Engineer: The target is Holliday junction resolvase: MNSREKGKRGERQLANILKEYGYEARRNQQYCGANGDADVVGLPGVHIECKWVEKLNLDSAMEQAIRDAKEGEIPAVFHKKNKREWYVTLRLKHFMKIYEVFEKFLRR

The starting minibinder is: MKEELLKVLREAKKELKDILENYKLSEADANIVKSAIEAIEQLEKKLKSNKMSVKEVIMQLLFWLLWMEVMAPDNPVIIKFAKEFQKKVDALR

The two are predicted to dock like this:
């Protein structure tokens, strides 16, 4: 499977997983690559960069996600290796905002 | 209770759209509002289709109202909206 086909397979798999969590997620099928659209859409507030690669340059992937995300969105890299589970990487500052909401929710 | 919650979701969506139309928001704050609208639209669909219970929708709406406070803490229009609708959600519980 060439890298383009593996990239499409990763996006479909991730979108299907997010649908199992109840989101209207899908692959972004826009042909205009210049606008920096997310690879998978339908997770509100999150800009998704999807990587299925065996040697991930995490810094480069995060820089791409940050560059392409809209201001106010969380840039996130969803990434996987063969025969491994999916991981999500985001900046510490955004994780701490999620954690703050979690704490506020627990106190109600 | 389902019908009351649907009214609150529609009201929240309408007020957020009015905020986008009537206030000059930073790019970040405008995108936070747009993301909340998208989330509320998904909740409305799940409630109408019975894919999510009334209780789950209430809890997720509350999460989004708190999210707006955390993400736009210095925007008085957004904070007023979030606090006002938290009261409306609490009245449904």
């Amino acid at each position: 499977m060439n890298s383009r086909e593996k990239g499409k397979r990763g996006e479909r798999q991730l979108a299907n997983i997010l649908k199992e969590y109840g989101y209207e997620a899908r692959r972004n099928q826009q042909y205009c690559g210049a606008n920096g659209d997310a690879d998978v859409v339908g997770l509100p507030g999150v800009h998704i960069e999807c990587k299925w690669v065996e040697k991930l340059n995490l810094d480069s992937a995060m820089e791409q996600a940050i560059r392409d995300a809209k201001e106010g969105e969380i840039p996130a890299v969803f990434h996987k290796k063969n025969k491994r589970e999916w991981y999500v990487t985001l900046r510490l500052k955004h994780f701490m905002k999620i954690y703050e909401v979690f704490e506020k929710f627990l106190r109600r | 209770m389902k019908e009351e919650l649907l009214k609150v979701l529609r009201e929240a969506k309408k007020e957020l759209k009015d905020i986008l139309e009537n206030y000059k928001l930073s790019e970040a704050d405008a995108n936070i509002v747009k993301s909340a609208i998208e989330a509320i639209e998904q909740l409305e669909k799940k409630l109408k289709s019975n894919k999510m219970s009334v209780k789950e929708v209430i809890m997720q709406l509350l999460f989004w109202l708190l999210w707006m406070e955390v993400m736009a803490p210095d925007n008085p229009v957004i904070i007023k909206f979030a606090k006002e609708f938290q009261k409306k959600v609490d009245a449904l519980r």

Analyst: All the structures and binding effects we discuss are computed predictions, not measurements.

Engineer: Binder K45, in helix 2, forms a salt bridge with target E24. Is K45R expected to increase affinity?

Analyst: Yes, an increase is expected. Arginine keeps the bridge, and binder Q42 gains packing and a backbone hydrogen bond with E24. The broader charged group may hold that target loop in a better position. K45R enters the parent sequence.

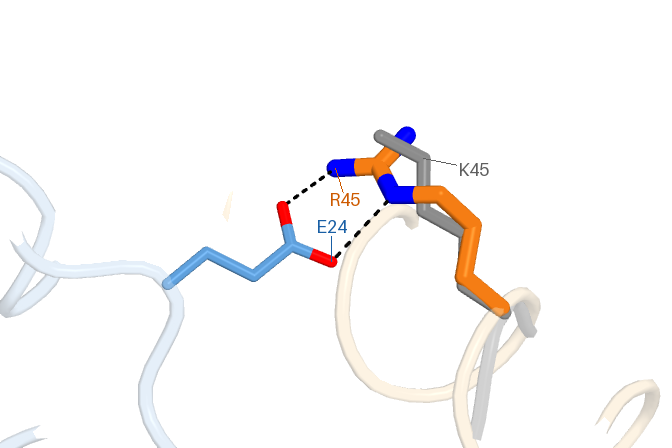
Binder mutation K45R beside target E24, with the old side chain gray, the new one orange and the target blue. Only one of the repeated predictions is pictured each time, with dashes for its possible hydrogen bonds; the discussion ignores those that don't recur across predictions.

Engineer: Binder E27 lies against target E71, K46 hydrogen-bonds to the backbone of target G22, and L62 packs against target F105 and R108. What happens with E27D/K46E/L62S?

Analyst: Predicted binding falls sharply. D27 still faces a like charge, E46 loses the hydrogen bond, and S62 hardly reaches its partners. Binder D90 also loses its salt bridge to target R108. Lost hydrophobic cover on F105 is a plausible cause, but the mutations are not separated.

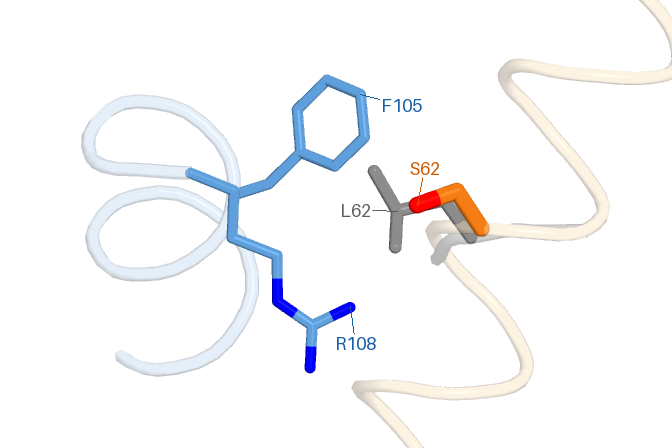
L62S with target F105 and R108.

Engineer: Evaluate S35M/V70Y/Q86E against the parent sequence. Binder S35 grazes target P44 and G45, V70 sits among target K97, E100, V101 and K104, and Q86 hydrogen-bonds to target R108.

Analyst: It probably underperforms by a wide margin. M35 reaches target G45, G72 and E73, Y70 hydrogen-bonds to E100, and E86 bridges to R108. However, Y70 leaves K104, and binder M71 leaves K97. Crowding is possible, though these contacts do not clearly explain so large a drop.

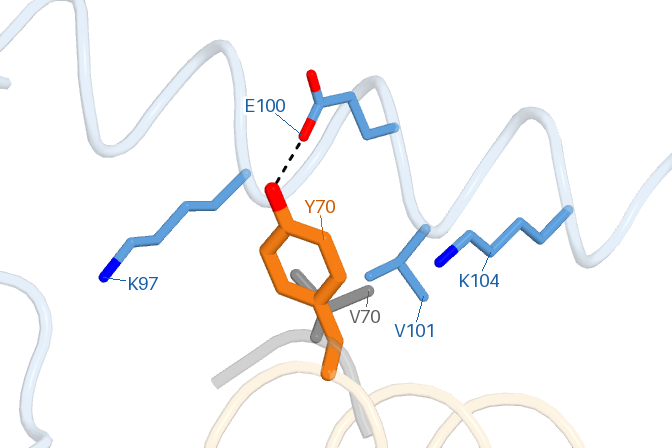
V70Y with target K97, E100, V101 and K104.

Engineer: Binder N31 touches target K70 and hydrogen-bonds to the backbone of target E71. Does N31R leave binding unchanged?

Analyst: No, predicted binding goes down. Arginine spreads along target K70 through E73, but loses the hydrogen bond and brings positive charge near K70. Binder I32 also loses contact with target G72. The short amide seems better matched to this loop.

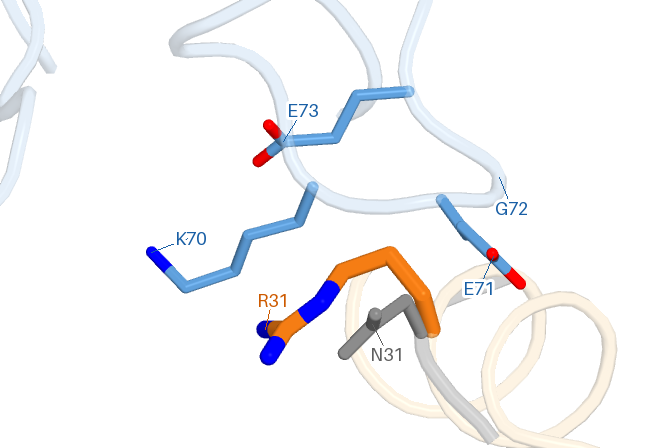
N31R with target K70, E71, G72 and E73.

Engineer: Binder E27 rests against target E71, acid beside acid. Summarise the consequence of E27H.

Analyst: Essentially unaltered binding is predicted. Histidine keeps the contact and removes the like-charge pairing, which suggests that the repulsion costs little. The parent sequence keeps E27.

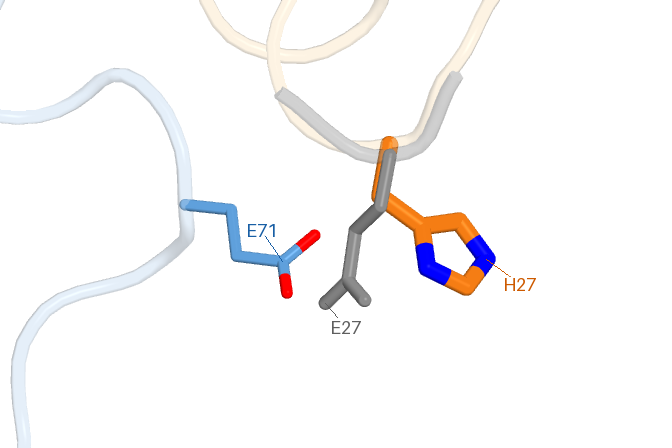
E27H with target E71.

Engineer: In binder helix 3, Q60 has no stable partner, L62 covers target F105 and R108, and M71 touches target K97. Is Q60Y/L62E/M71K expected to increase affinity?

Analyst: No, a large decrease is expected. The candidate has no reliably predicted placement, so its contacts cannot be read. Swapping two hydrophobic contacts for charges could be responsible, although Q60Y may contribute too.

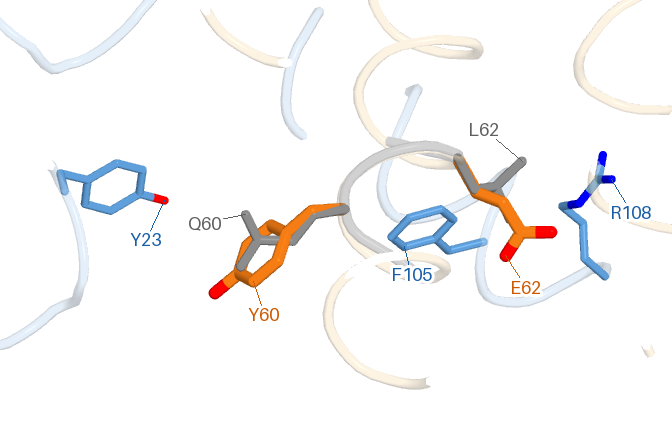
L62E and Q60Y, overlaid on the earlier design's pose, with target Y23, F105 and R108.

Engineer: Binder L66 nestles against target V101, K104 and F105. What happens with L66A?

Analyst: Modelled binding decreases. Alanine only brushes V101 and K104 and misses F105, while binder L62 loses contact with target R108. A methyl group is probably too small to cover this stretch of target helix.

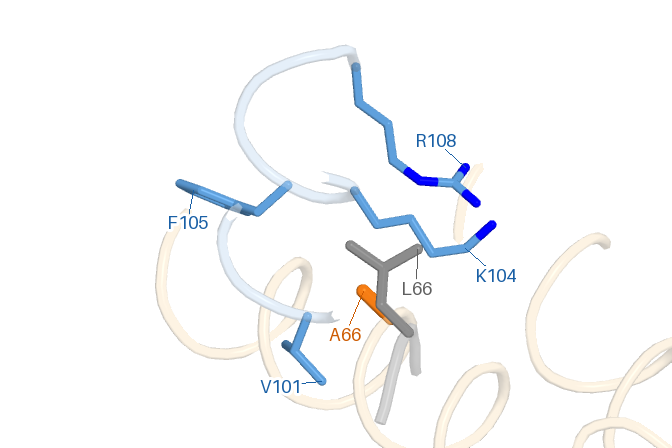
L66A with target V101, K104, F105 and R108.

Engineer: Evaluate E27K, which reverses the binder's negative charge beside target E71.

Analyst: It probably matches the parent sequence. Lysine touches E71 but forms no salt bridge, so opposite charges in proximity apparently are not enough. It is not retained.

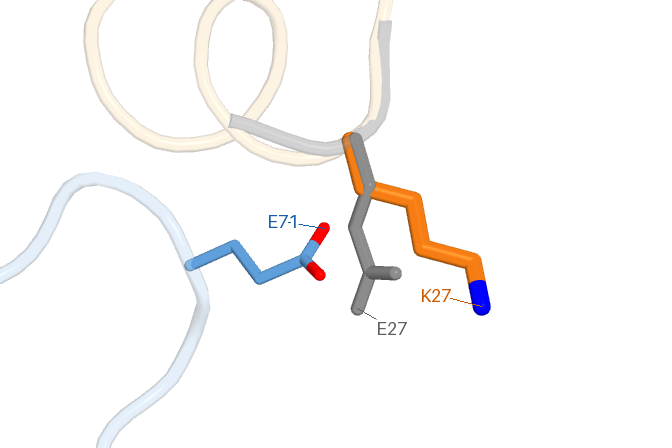
E27K with target E71.

Engineer: Binder W64 lies against target P44. Does W64Q leave binding unchanged?

Analyst: No, computed binding goes down. Glutamine finds no lasting contact, and binder I32 again leaves target G72. The broad indole likely gives the proline ring a nonpolar surface that a flexible amide cannot supply.

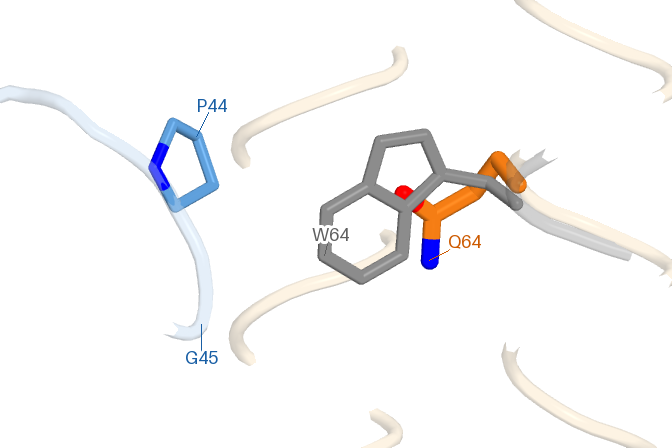
W64Q with target P44 and G45.

Engineer: Binder M71 contacts target K97. Summarise the consequence of M71F.

Analyst: Enhanced binding is predicted. Phenylalanine keeps K97 and also reaches target I74, although binder W67 gives up target V101. The rigid ring probably fills the space between isoleucine and the lysine's hydrocarbon stem better. The parent sequence now carries K45R/M71F.

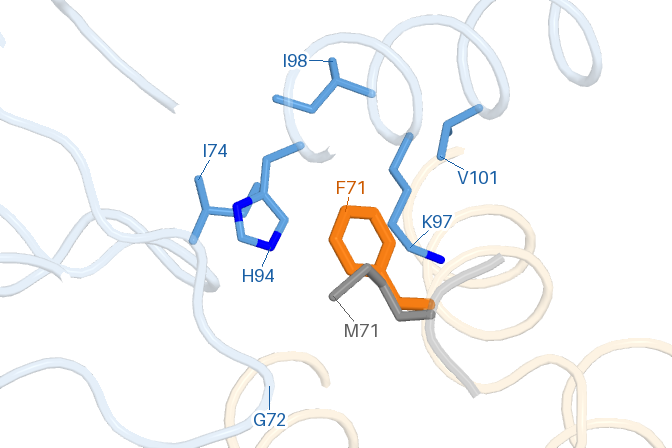
M71F with target G72, I74, H94, K97, I98 and V101.

Engineer: Binder S26, in a loop, has no consistent target contact. Is S26T expected to increase affinity?

Analyst: No, little change is expected. Threonine also stays clear of the target, so its extra methyl presumably has nothing to bury against. S26 stays.

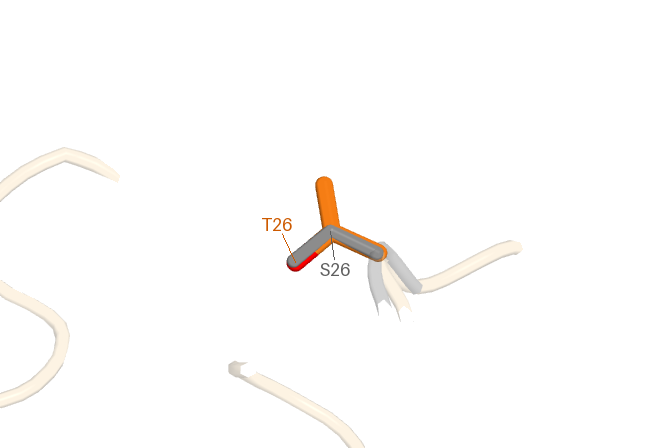
S26T, with no target residue close enough to draw.

Engineer: Binder F63 leans on target V101. What happens with F63L?

Analyst: Predicted binding stays about level. Leucine contacts target F105 instead, apparently trading one hydrophobic contact for a comparable one. The parent sequence keeps F63.

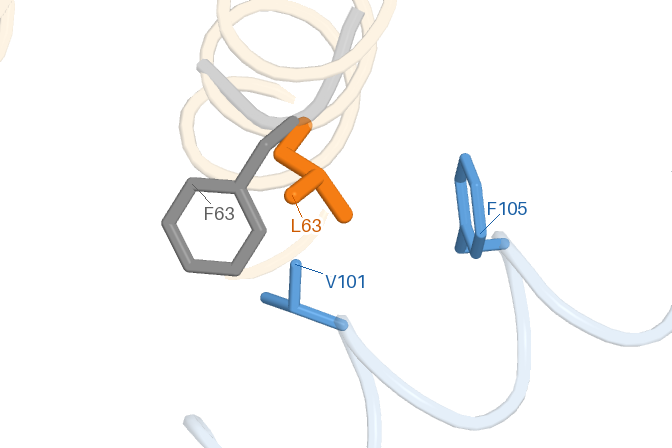
F63L with target V101 and F105.

Engineer: Evaluate E27Q/N31I/D90E. Binder E27 touches target E71, N31 hydrogen-bonds to that residue's backbone, and D90 bridges to target R108.

Analyst: It probably underperforms the parent sequence by a long way. Q27 scarcely meets E71, while E90 preserves the bridge. I31 lies along target K70, E71 and G72, but its side chain cannot hydrogen-bond, and binder I32 loses G72. The echo of N31R makes position 31 a suspect, without isolating it.

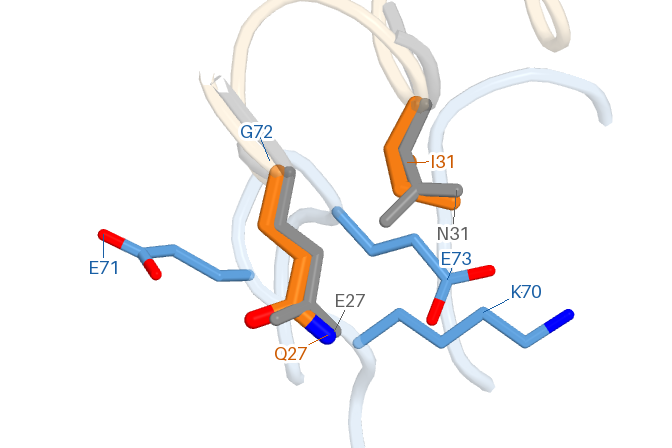
N31I and E27Q with target K70, E71, G72 and E73.

Engineer: Binder I32 touches target G72, K46 hydrogen-bonds to the backbone of target G22, and Q60 lacks a steady partner. Does I32V/K46N/Q60R leave binding unchanged?

Analyst: No, predicted binding goes up. V32 largely withdraws from G72, N46 preserves the G22 bond, and R60 adds one to the backbone of target Y21. Binder E69 also gains a salt bridge with target K104. The new polar contacts may explain the gain, but no single mutation can take the credit. All three join the parent sequence.

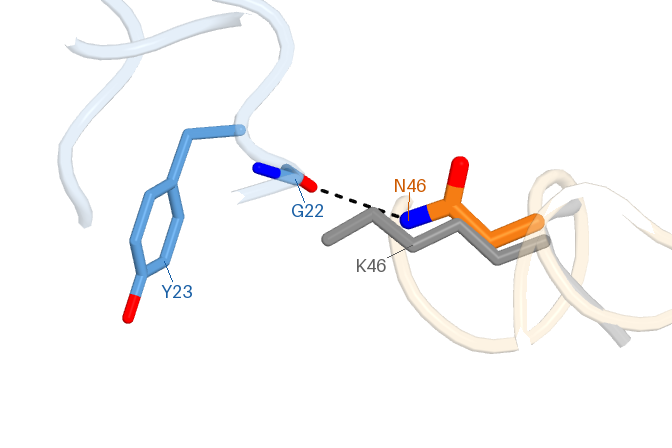
K46N with target G22 and Y23.

Engineer: Binder L66 sits against target K104 and F105. Summarise the consequence of L66Y.

Analyst: Binding is predicted to be about the same. Tyrosine keeps both partners and adds packing and a hydrogen bond with target R108. Binder F63 gains target F105, while binder W67 loses target I98, so the changes may cancel. Taken with L66A, this suggests the position needs bulk, and leucine supplies enough. L66 stays.

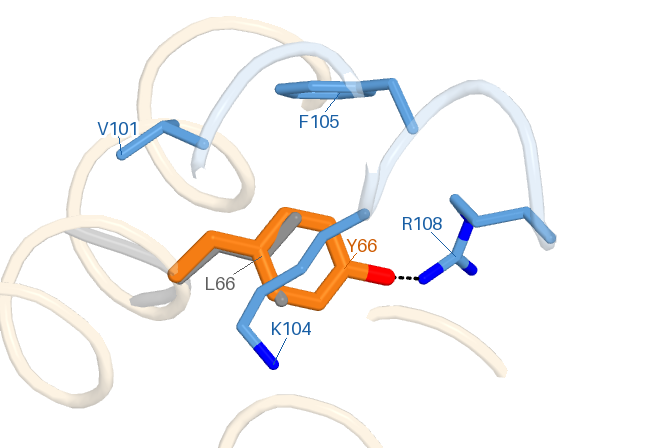
L66Y with target V101, K104, F105 and R108.

Engineer: Binder E27 still touches target E71. Is E27K expected to increase affinity in the updated parent sequence?

Analyst: No, no real change is expected. Lysine again touches E71 without forming a bridge, reinforcing the impression that charge matters little here. It is not carried forward.

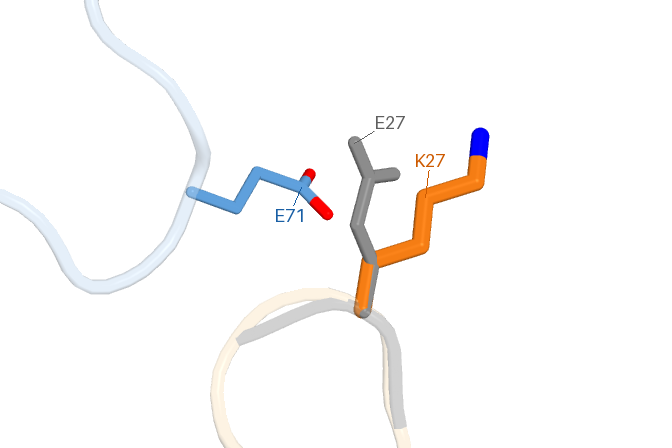
E27K in the updated parent sequence, with target E71.

Engineer: Which design comes out best overall?

Analyst: The one carrying I32V/K45R/K46N/Q60R/M71F. It is predicted to bind far better than the starting design, with a confidently modelled interface: MKEELLKVLREAKKELKDILENYKLSEADANVVKSAIEAIEQLERNLKSNKMSVKEVIMRLLFWLLWMEVFAPDNPVIIKFAKEFQKKVDALR

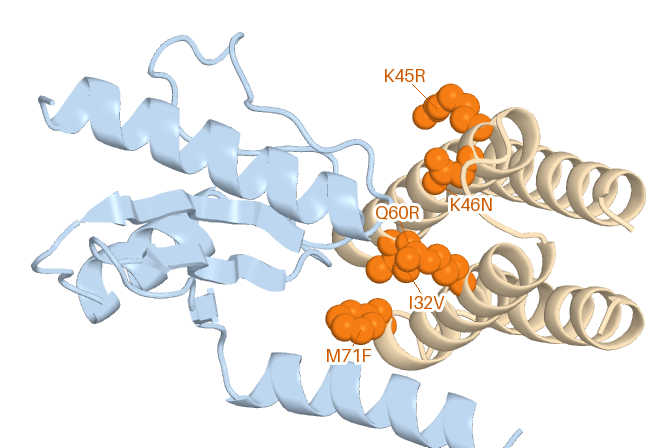
The final complex, with the target pale blue, the binder pale orange and side chains that differ from the start as orange spheres.

Engineer: What does this target want from a binder?

Analyst: The predictions favor a hydrophobic face on binder helix 3. Binder M59, L62, F63, L66 and V70 cover the target helix around V101 and F105, while W67 and F71 reach target I74 and that helix's I98 and K97, respectively. They favor phenylalanine over methionine at binder position 71, a large ring at 64 against target P44, and bulk at 66. Leucine also serves at 63.

Around that face, they favor polar side chains that meet the target's loops: binder R45 pairing with target E24, and N31 bonding to the backbone of target E71. The best design also has binder N46 and R60 bonding to the backbones of target G22 and Y21, E69 pairing with target K104, and Q86 and D90 holding target R108, though their individual contributions are not established.

The predictions argue against shrinking binder L66 to alanine or replacing W64 with glutamine or N31 with arginine. Polar replacements at 62 and tyrosine at 70 deserve caution, although they appear only in combinations. Little is gained from the single changes at 26 and 27, and added contacts alone do not guarantee better predicted binding.